Swapping residues in an antibody against a DinB family protein

The target is a DinB family protein from Paenibacillus, possibly a single domain of it: MSFSPCHSIARQMDMVFVGNHWHASLRDLLMAVPPEEAIARPSQGGHTIYELLHHLMYSAEEVTHRLRGRAGQWDEARSWVENPVSLSDEEWSRTIQKYEDTRQTFRDAAVQLGDEALLECPPERQSKYEIVQQLIHHEAFHAGQIAYLRRLHGKEALL

The starting binder is an antibody Fv with heavy and light chains: VH: QVQLVQSGSEVKKPGASVTVSCKASGYNFKNLHMHWVRQAPGQGLEWIGWIVMGISLKNYGQKFEDRVSMTRETSISTAYMELRSLRSDDTAVYYCLTTPLGSLEPLEYWGQGTLVTVSS VL: DIQMTQSPSTLSASVGDRVTITCRASQTIELYLAWYQQKPGKAPNILIYKLDNLQNGVPARFSGGGSGTEFTLTISGLQPDDFATYYCQQDSYRTYTFGQGTKVEIK

Predicted starting complex, target first:
Amino acid sequence: MSFSPCHSIARQMDMVFVGNHWHASLRDLLMAVPPEEAIARPSQGGHTIYELLHHLMYSAEEVTHRLRGRAGQWDEARSWVENPVSLSDEEWSRTIQKYEDTRQTFRDAAVQLGDEALLECPPERQSKYEIVQQLIHHEAFHAGQIAYLRRLHGKEALL
Amino acid sequence: QVQLVQSGSEVKKPGASVTVSCKASGYNFKNLHMHWVRQAPGQGLEWIGWIVMGISLKNYGQKFEDRVSMTRETSISTAYMELRSLRSDDTAVYYCLTTPLGSLEPLEYWGQGTLVTVSS
Amino acid sequence: DIQMTQSPSTLSASVGDRVTITCRASQTIELYLAWYQQKPGKAPNILIYKLDNLQNGVPARFSGGGSGTEFTLTISGLQPDDFATYYCQQDSYRTYTFGQGTKVEIK
Repeated sequence: MSFSPCHSIARQMDMVFVGNHWHASLRDLLMAVPPEEAIARPSQGGHTIYELLHHLMYSAEEVTHRLRGRAGQWDEARSWVENPVSLSDEEWSRTIQKYEDTRQTFRDAAVQLGDEALLECPPERQSKYEIVQQLIHHEAFHAGQIAYLRRLHGKEALL
Repeated sequence: QVQLVQSGSEVKKPGASVTVSCKASGYNFKNLHMHWVRQAPGQGLEWIGWIVMGISLKNYGQKFEDRVSMTRETSISTAYMELRSLRSDDTAVYYCLTTPLGSLEPLEYWGQGTLVTVSS
Repeated sequence: DIQMTQSPSTLSASVGDRVTITCRASQTIELYLAWYQQKPGKAPNILIYKLDNLQNGVPARFSGGGSGTEFTLTISGLQPDDFATYYCQQDSYRTYTFGQGTKVEIK
């Protein structure tokens, strides 16, 4: 099997979301979170799981636009939604599904570029490879925060 | 160790419905990701859908979407799969199977299977 | 749903043979490809997960490989216990689809 940066990126994204040998996947973490836990704010402050998931979704959408040649317009305030007072089981499940769909769109966009376009490095710009790598790291970072929030709420660690 | 025990075999007429139950033990039921799979006589395995036990998240195979319902009753650690508008080609062994959420290896646990026979 | 197509449908082989079973996906998948073994009257058992990782207790004569849309299961030095039906299965796109199966029979 010859090495392909596009397929390597796809595998890295799968390792964060679906699983690897080192830690629980983001998919399994989200599936284990009931709606009341998703909106529970830590007593010392900080973001809820609900807020973190929407932040990940916004980030994936913005990077997808950049992969498609649009100048992204990152808006930090929009990346953080208002935490709801209550969240139904149905609303939470739809939110998880929307994130999965958003993430799949991003993954497909990255793979469909092909190796040449992914590695192209225009003057004074990051390559699309670097941009995708940054988002993968961002997702793993926030998955770690989600895992830790479960521990702070007294829940059994998945890993 | 997760253990899955399914309901007994059933004989149905075309047009009827069947519900197969799957009782789980040996793990926190709400942290199970349950799949349903069937196998017709002499045929291969066919995925029907999955349901997460702790939240209302599920996904059905496109072939079954209009005829299948997956539910659970957490108080008795039991999952249910209902298949409606039965046809003779729905004759199969129906399996539940699960992997605990957060598993690093696919520690899949299969029920013993439930034979559903659809005949006139 | 991603369709998985196996070849061959049936394979006749002798003890000691090297056999290769191929699985093709209708879309690119990367890591989450598994292989199952099923003997008559039994539920299937997983052999290989995440493309090429052997499940605990599976003999080293089994190996998996491939990428993109084409994947293989290889049995090097077929044993009497290996005459069974083999299925590939994917879990890449929120679905859990199986190949149609390959029956390995004694020649």

Each chain is numbered sequentially. However plausible, the structures and binding effects here are only predictions.

The Fv sits on a mostly helical surface. Heavy His33, Trp50, Val52, Ile55, Leu57 and Leu101 surround target Met31. Light Tyr32 lies against target Asp14 and Val18, while salt bridges join light Glu30 to target Arg11 and light Arg94 to target Glu100 and Asp101. The starting design is the first running best.

1. Would the mutant with light T28V and Y93W outcompete the running best? Yes, the prediction is that it would. In CDR-L1, Thr28 only grazed target His7, whereas Val28 makes a backbone hydrogen bond to target Arg107. In CDR-L3, Trp93 keeps tyrosine's contact with target Gln104 and adds a backbone hydrogen bond to target Arg27. Either swap could be responsible, and both carry forward.

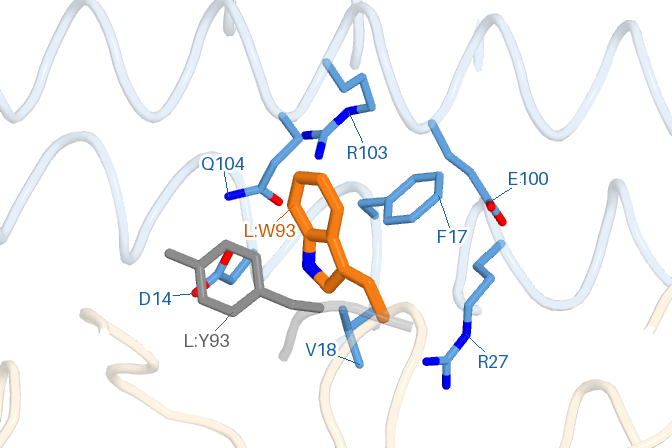
Light Y93W near target Arg27 and Gln104, with the old binder overlaid on the new pose, the old side chain gray, the new orange and target residues blue. Each close-up shows one of several predicted models, with close polar atoms joined by dashes; some don't hold up in repeat predictions, and the text doesn't count them.

2. Does the binder bind better with light I29D, Y49S, D91F and W93Y? No, it is predicted to bind worse. Asp29 remains marginal, and Ser49 and Phe91 give up faint contacts. Tyr93 hydrogen-bonds to target Asp14 and Arg103, but light Leu31 loses target Met15. New hydrogen bonds alone do not ensure a gain.

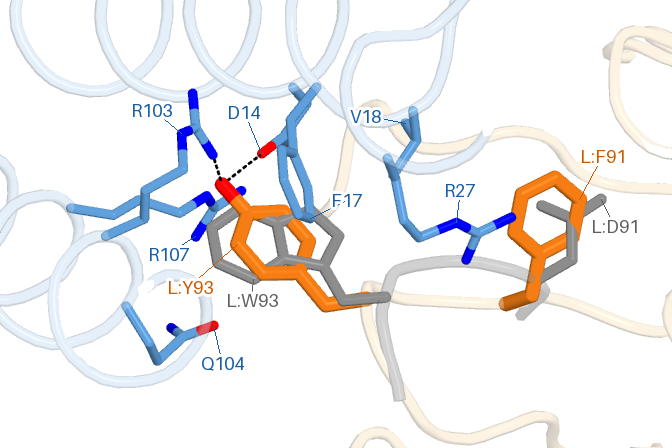
Light W93Y and D91F near target Asp14, Phe17, Arg27 and Arg103.

3. Do heavy I55W, S56V and L101F with light L31V improve binding? No, modelled binding is far worse. In CDR-H2, Trp55 reaches beyond target Met31 to Pro34, Pro35 and Trp92, but Val56 drops the backbone bond to target Ser93. Phe101 trades target Ala32 for Leu158, and the shorter light Val31 loses target Arg11 and Met15. Those losses, or crowding by the rings, may outweigh the added reach.

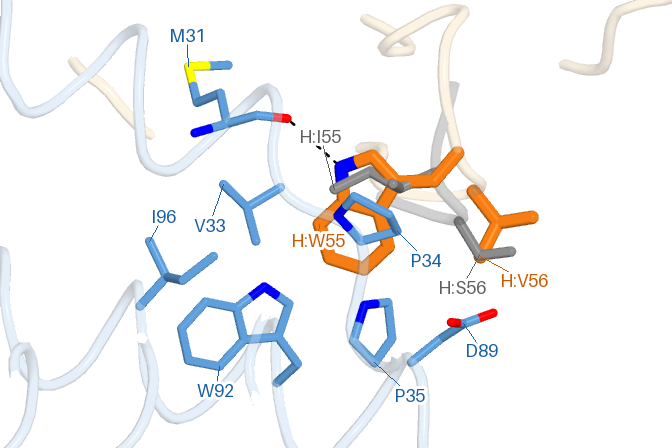
Heavy I55W and S56V near target Met31, Asp89 and Trp92, with the old binder overlaid on the new pose.

4. Do heavy S103K and light W93F reduce binding? No, predicted binding holds. Ser103, in CDR-H3, only brushed target Asp28, and Lys103 finds no partner. Phe93 keeps target Gln104 but loses the bond to Arg27, perhaps offset by a new bond from light Lys50 to target Val18's backbone. Neither swap is kept.

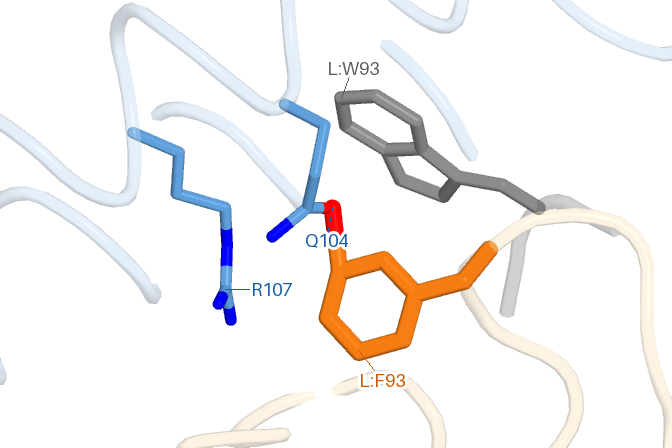
Light W93F near target Gln104 and Arg107, with the old binder overlaid on the new pose.

5. Is the mutant with heavy V52N and light V28L a downgrade? Yes, a large one in the prediction. Asn52 still touches target Met31, and Leu28 keeps the bond to target Arg107 while adding His7 and Val111. The contacts do not explain the drop, though a polar amide may be poorly suited to the greasy surroundings of Met31.

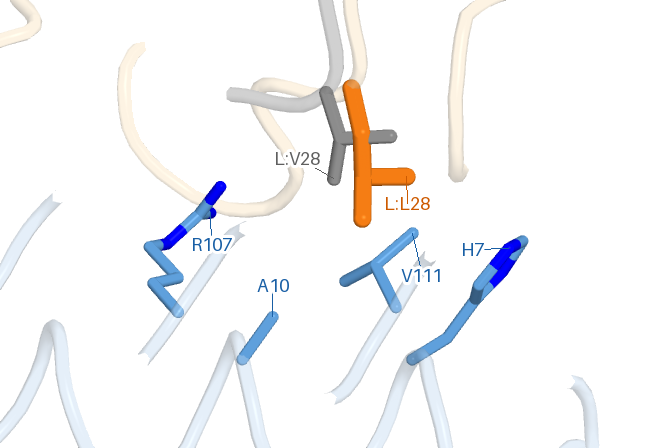
Light V28L near target His7, Arg107 and Val111.

6. Gain, loss or no change from heavy L101I and light I29Q? A predicted gain. Ile101 holds target Asp28 and Met31 but releases Ala32, and heavy Trp50 and Leu57 slip off Met31. Gln29, however, forms a backbone bond to target Arg107 that Ile29 lacked, and light Leu31 and Lys50 engage target Val18. The benefit plausibly comes from a better-seated light chain. Both swaps carry forward.

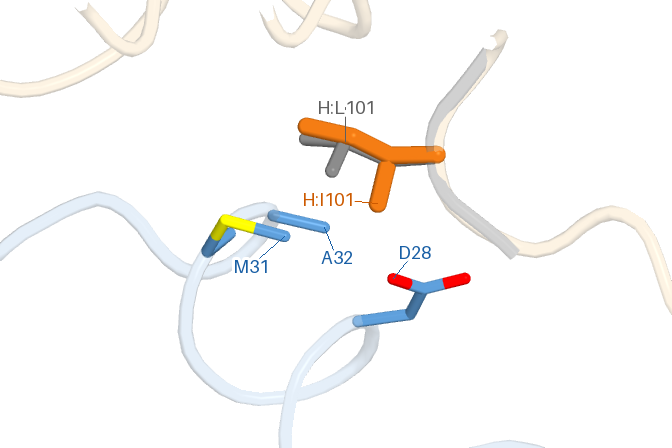
Heavy L101I beside target Asp28, Met31 and Ala32.

7. Would the mutant with heavy S103G and L104T outcompete the running best? Plausibly not; the prediction has them evenly matched. Gly103 skims target Asp28 as serine did, and Thr104 gives up only fleeting contacts with target Asn20, His23 and Ala24. These side chains seem to contribute little, and the running best stands.

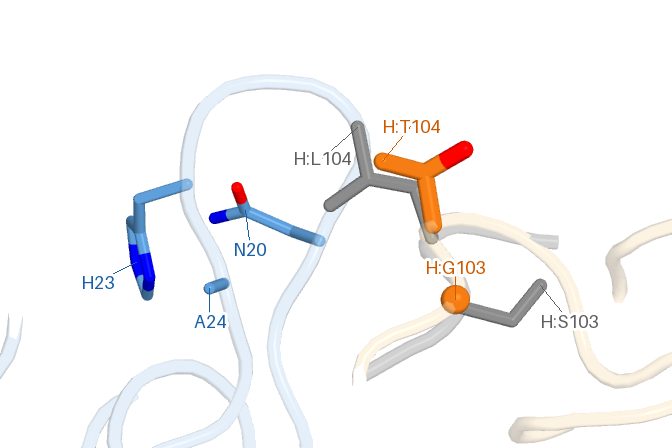
Heavy L104T and S103G near target Asn20, His23 and Ala24.

8. Does the binder bind better with heavy V52I and I101W plus light E30K and R94I? No, it is predicted to be far worse, and cannot be placed reliably on the target. Lys30 would put a positive charge beside target Arg11, Ile94 cannot form salt bridges with target Glu100 and Asp101, and both heavy swaps add bulk around target Met31. Any of these could contribute.

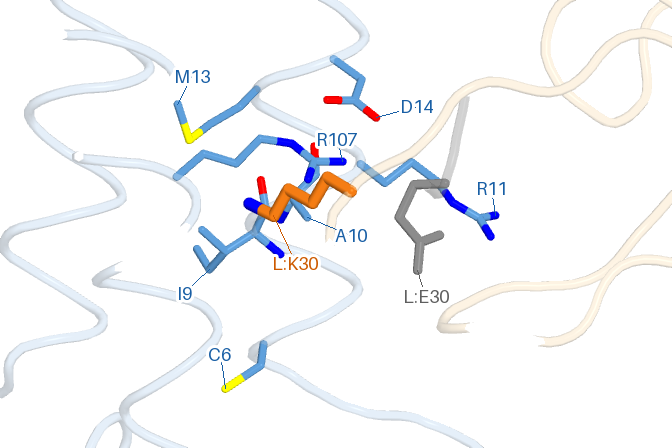
Light E30K near target Ala10, Arg11 and Asp14, with the mutant overlaid on the earlier design's pose.

9. Do heavy I55L, I101L and L104T with light Y96S improve binding? Yes, computed binding goes up. Leu55 keeps target Met31 and also reaches Trp92, while the restored Leu101 regains target Ala32. Light Trp93 picks up target Gln97. Thr104 and Ser96 make no lasting contact, so a closer hydrophobic fit around Met31 is a reasonable reading. All four carry forward.

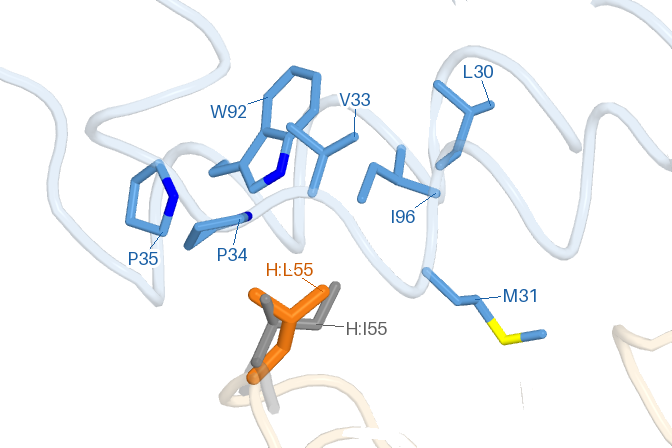
Heavy I55L near target Met31 and Trp92.

10. Do heavy S56G and light V28R, Y32Q and L51D reduce binding? Yes, sharply in the prediction. Gly56 lets go of target Asp89 and Ser93. Arg28 hydrogen-bonds to target His7 but loses Val111 and Arg107. Gln32 exchanges tyrosine's hold on target Asp14 and Val18 for a bond to Gly19's backbone, and Asp51, in CDR-L2, loses a faint contact with target Arg11. Both chains appear to loosen.

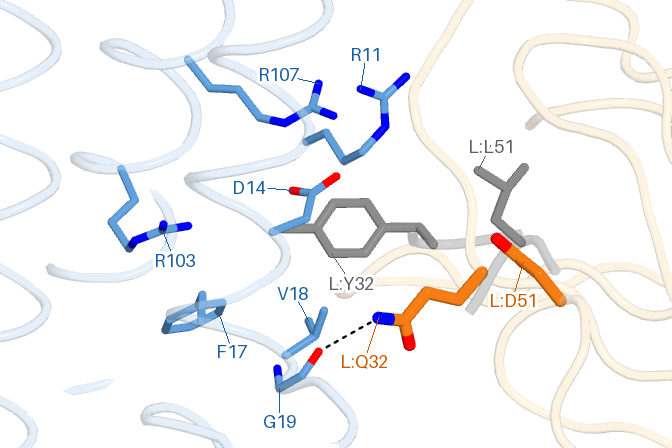
Light Y32Q and L51D near target Arg11, Asp14, Val18 and Gly19.

11. Should the mutant with heavy H33L and T104A and light V28T and Y32L count as a downgrade? Yes, a predicted downgrade. In CDR-H1, Leu33 loses histidine's contact with target Met31, while Ala104 stays clear of the target. Thr28 and its neighbour Gln29 lose their bonds to target Arg107. Leu32 still covers target Val18 but has no hydroxyl to offer Asp14. These losses probably add up.

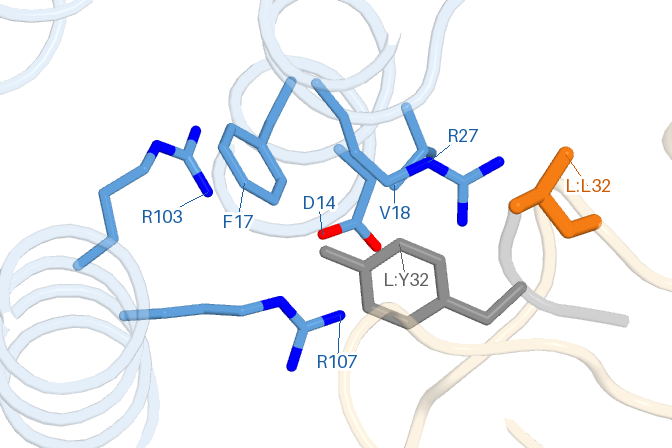
Light Y32L near target Asp14 and Val18.

12. Gain, loss or no change from heavy N59L and T104Y with light V28K and Q29S? A large predicted loss. Leu59 cannot keep asparagine's hydrogen bond to target Gln97. Lys28 and Ser29 both lose their backbone bonds to target Arg107, though light Glu30 gains one. Tyr104 settles against the target's Gly19 to His21 loop, apparently without making up the difference.

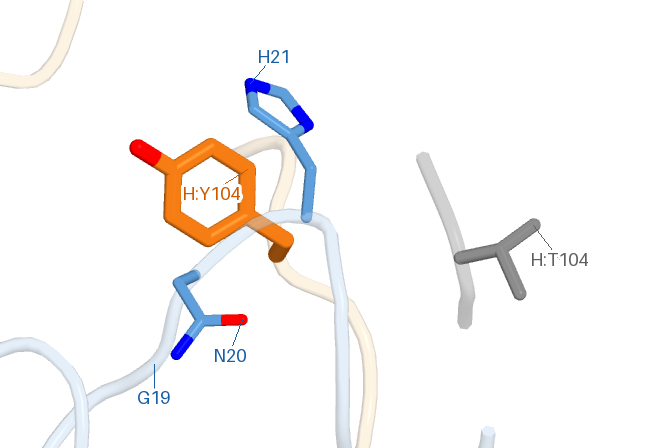
Heavy T104Y near target Gly19, Asn20 and His21, with the old binder overlaid on the new pose.

13. Would the mutant with heavy L55Y and T104E and light N53W and S92G outcompete the running best? No, it is expected to lose. Tyr55 spreads across target Val33, Pro35 and Ile96 and bonds to Leu30's backbone, but the bond to target Ser93 shifts from heavy Ser56 to Leu57, hinting at a displaced loop. Trp53 replaces a hydrogen bond to target His21 with surface contact. Glu104 and Gly92 contribute little directly.

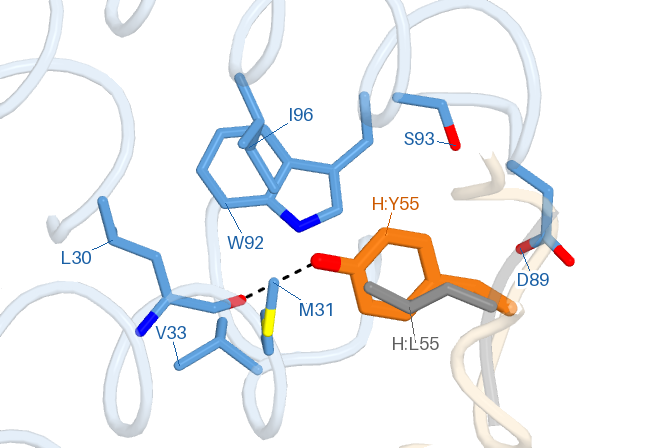
Heavy L55Y near target Leu30, Met31, Trp92 and Ile96.

14. Does the binder bind better with heavy L57Q and light K50N, S92D and R94G? No, the prediction is far worse, with no trustworthy binding arrangement. Leu57 had nestled among target Met31, Ser93, Ile96 and Gln97, and Lys50 had held target Val18. Gly94 removes the positive charge facing target Glu100 and Asp101, while Asp92 adds a negative one nearby, which could make that acidic patch repulsive.

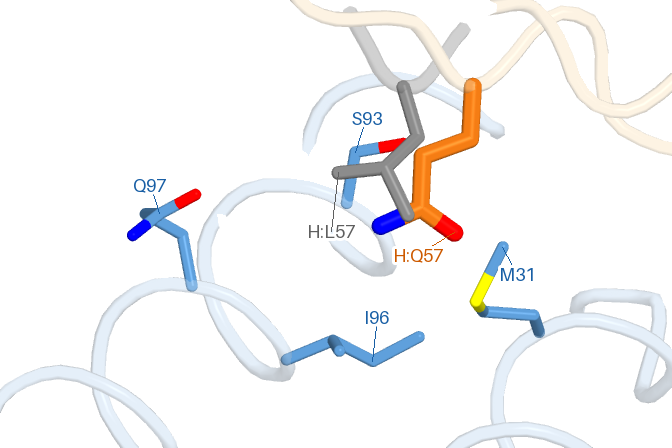
Heavy L57Q near target Met31, Ser93, Ile96 and Gln97.

15. Do heavy V52I and light Y32M improve binding? No, predicted binding is worse. Ile52 still meets target Met31, but heavy Leu55 loses target Trp92 and Ser56 loses Asp89, suggesting that the extra carbon nudges the loop. Met32 lies against target Asp14, Phe17 and Val18 without tyrosine's hydrogen bond, and light Arg94 loses its salt bridge to target Glu100.

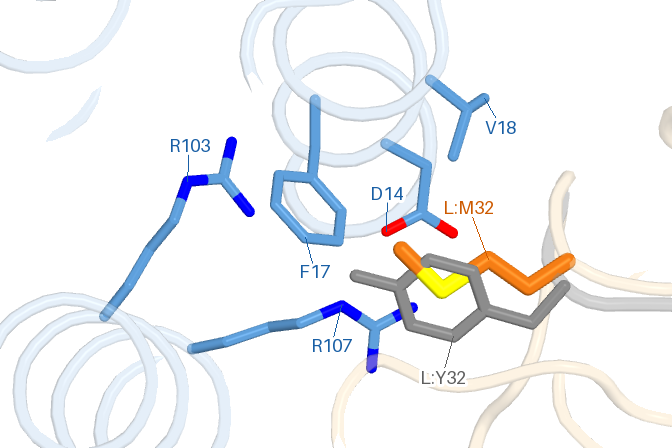
Light Y32M near target Asp14, Phe17 and Val18.

The best design overall is mutant 9, predicted to bind far better than the start, with a confidently modelled interface. It carries heavy I55L and L104T and light T28V, I29Q, Y93W and Y96S, with heavy Leu101 restored: VH: QVQLVQSGSEVKKPGASVTVSCKASGYNFKNLHMHWVRQAPGQGLEWIGWIVMGLSLKNYGQKFEDRVSMTRETSISTAYMELRSLRSDDTAVYYCLTTPLGSTEPLEYWGQGTLVTVSS VL: DIQMTQSPSTLSASVGDRVTITCRASQVQELYLAWYQQKPGKAPNILIYKLDNLQNGVPARFSGGGSGTEFTLTISGLQPDDFATYYCQQDSWRTSTFGQGTKVEIK

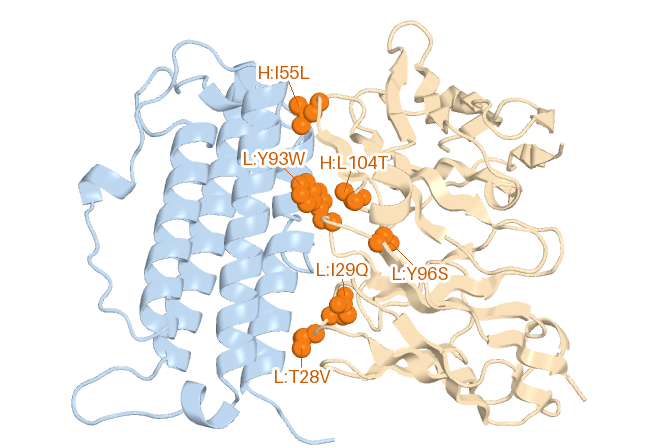
The final complex, with the target pale blue, the binder pale orange and side chains that differ from the start as orange spheres.

What does this target want? Since swaps always came in groups, each preference is an inference. Around target Met31, the predictions favor medium-sized hydrophobic side chains: heavy Val52, Leu55, Leu57 and leucine or isoleucine at 101, alongside His33. Heavy Ser56 and Asn59 supply hydrogen bonds to target Ser93 and Gln97.

On the light chain, they favor Val28 and Gln29, whose backbones bond to target Arg107, and Leu31 against target Met15 and Val18. Tyr32 offers both a ring for target Val18 and a hydroxyl for Asp14. Position 93 suits an aromatic, with tryptophan spanning target Phe17, Arg27 and Ile96 in the final design. Charges should be complementary, with light Glu30 facing target Arg11 and light Arg94 facing target Glu100 and Asp101. Heavy 103 and 104 appear to matter less.

The predictions discourage large rings at heavy 55 and 101, a larger or polar residue at heavy 52, positive charge at light 28 or 30, and replacing light Tyr32 or Arg94. They favor keeping both chains seated over giving any one side chain more to touch.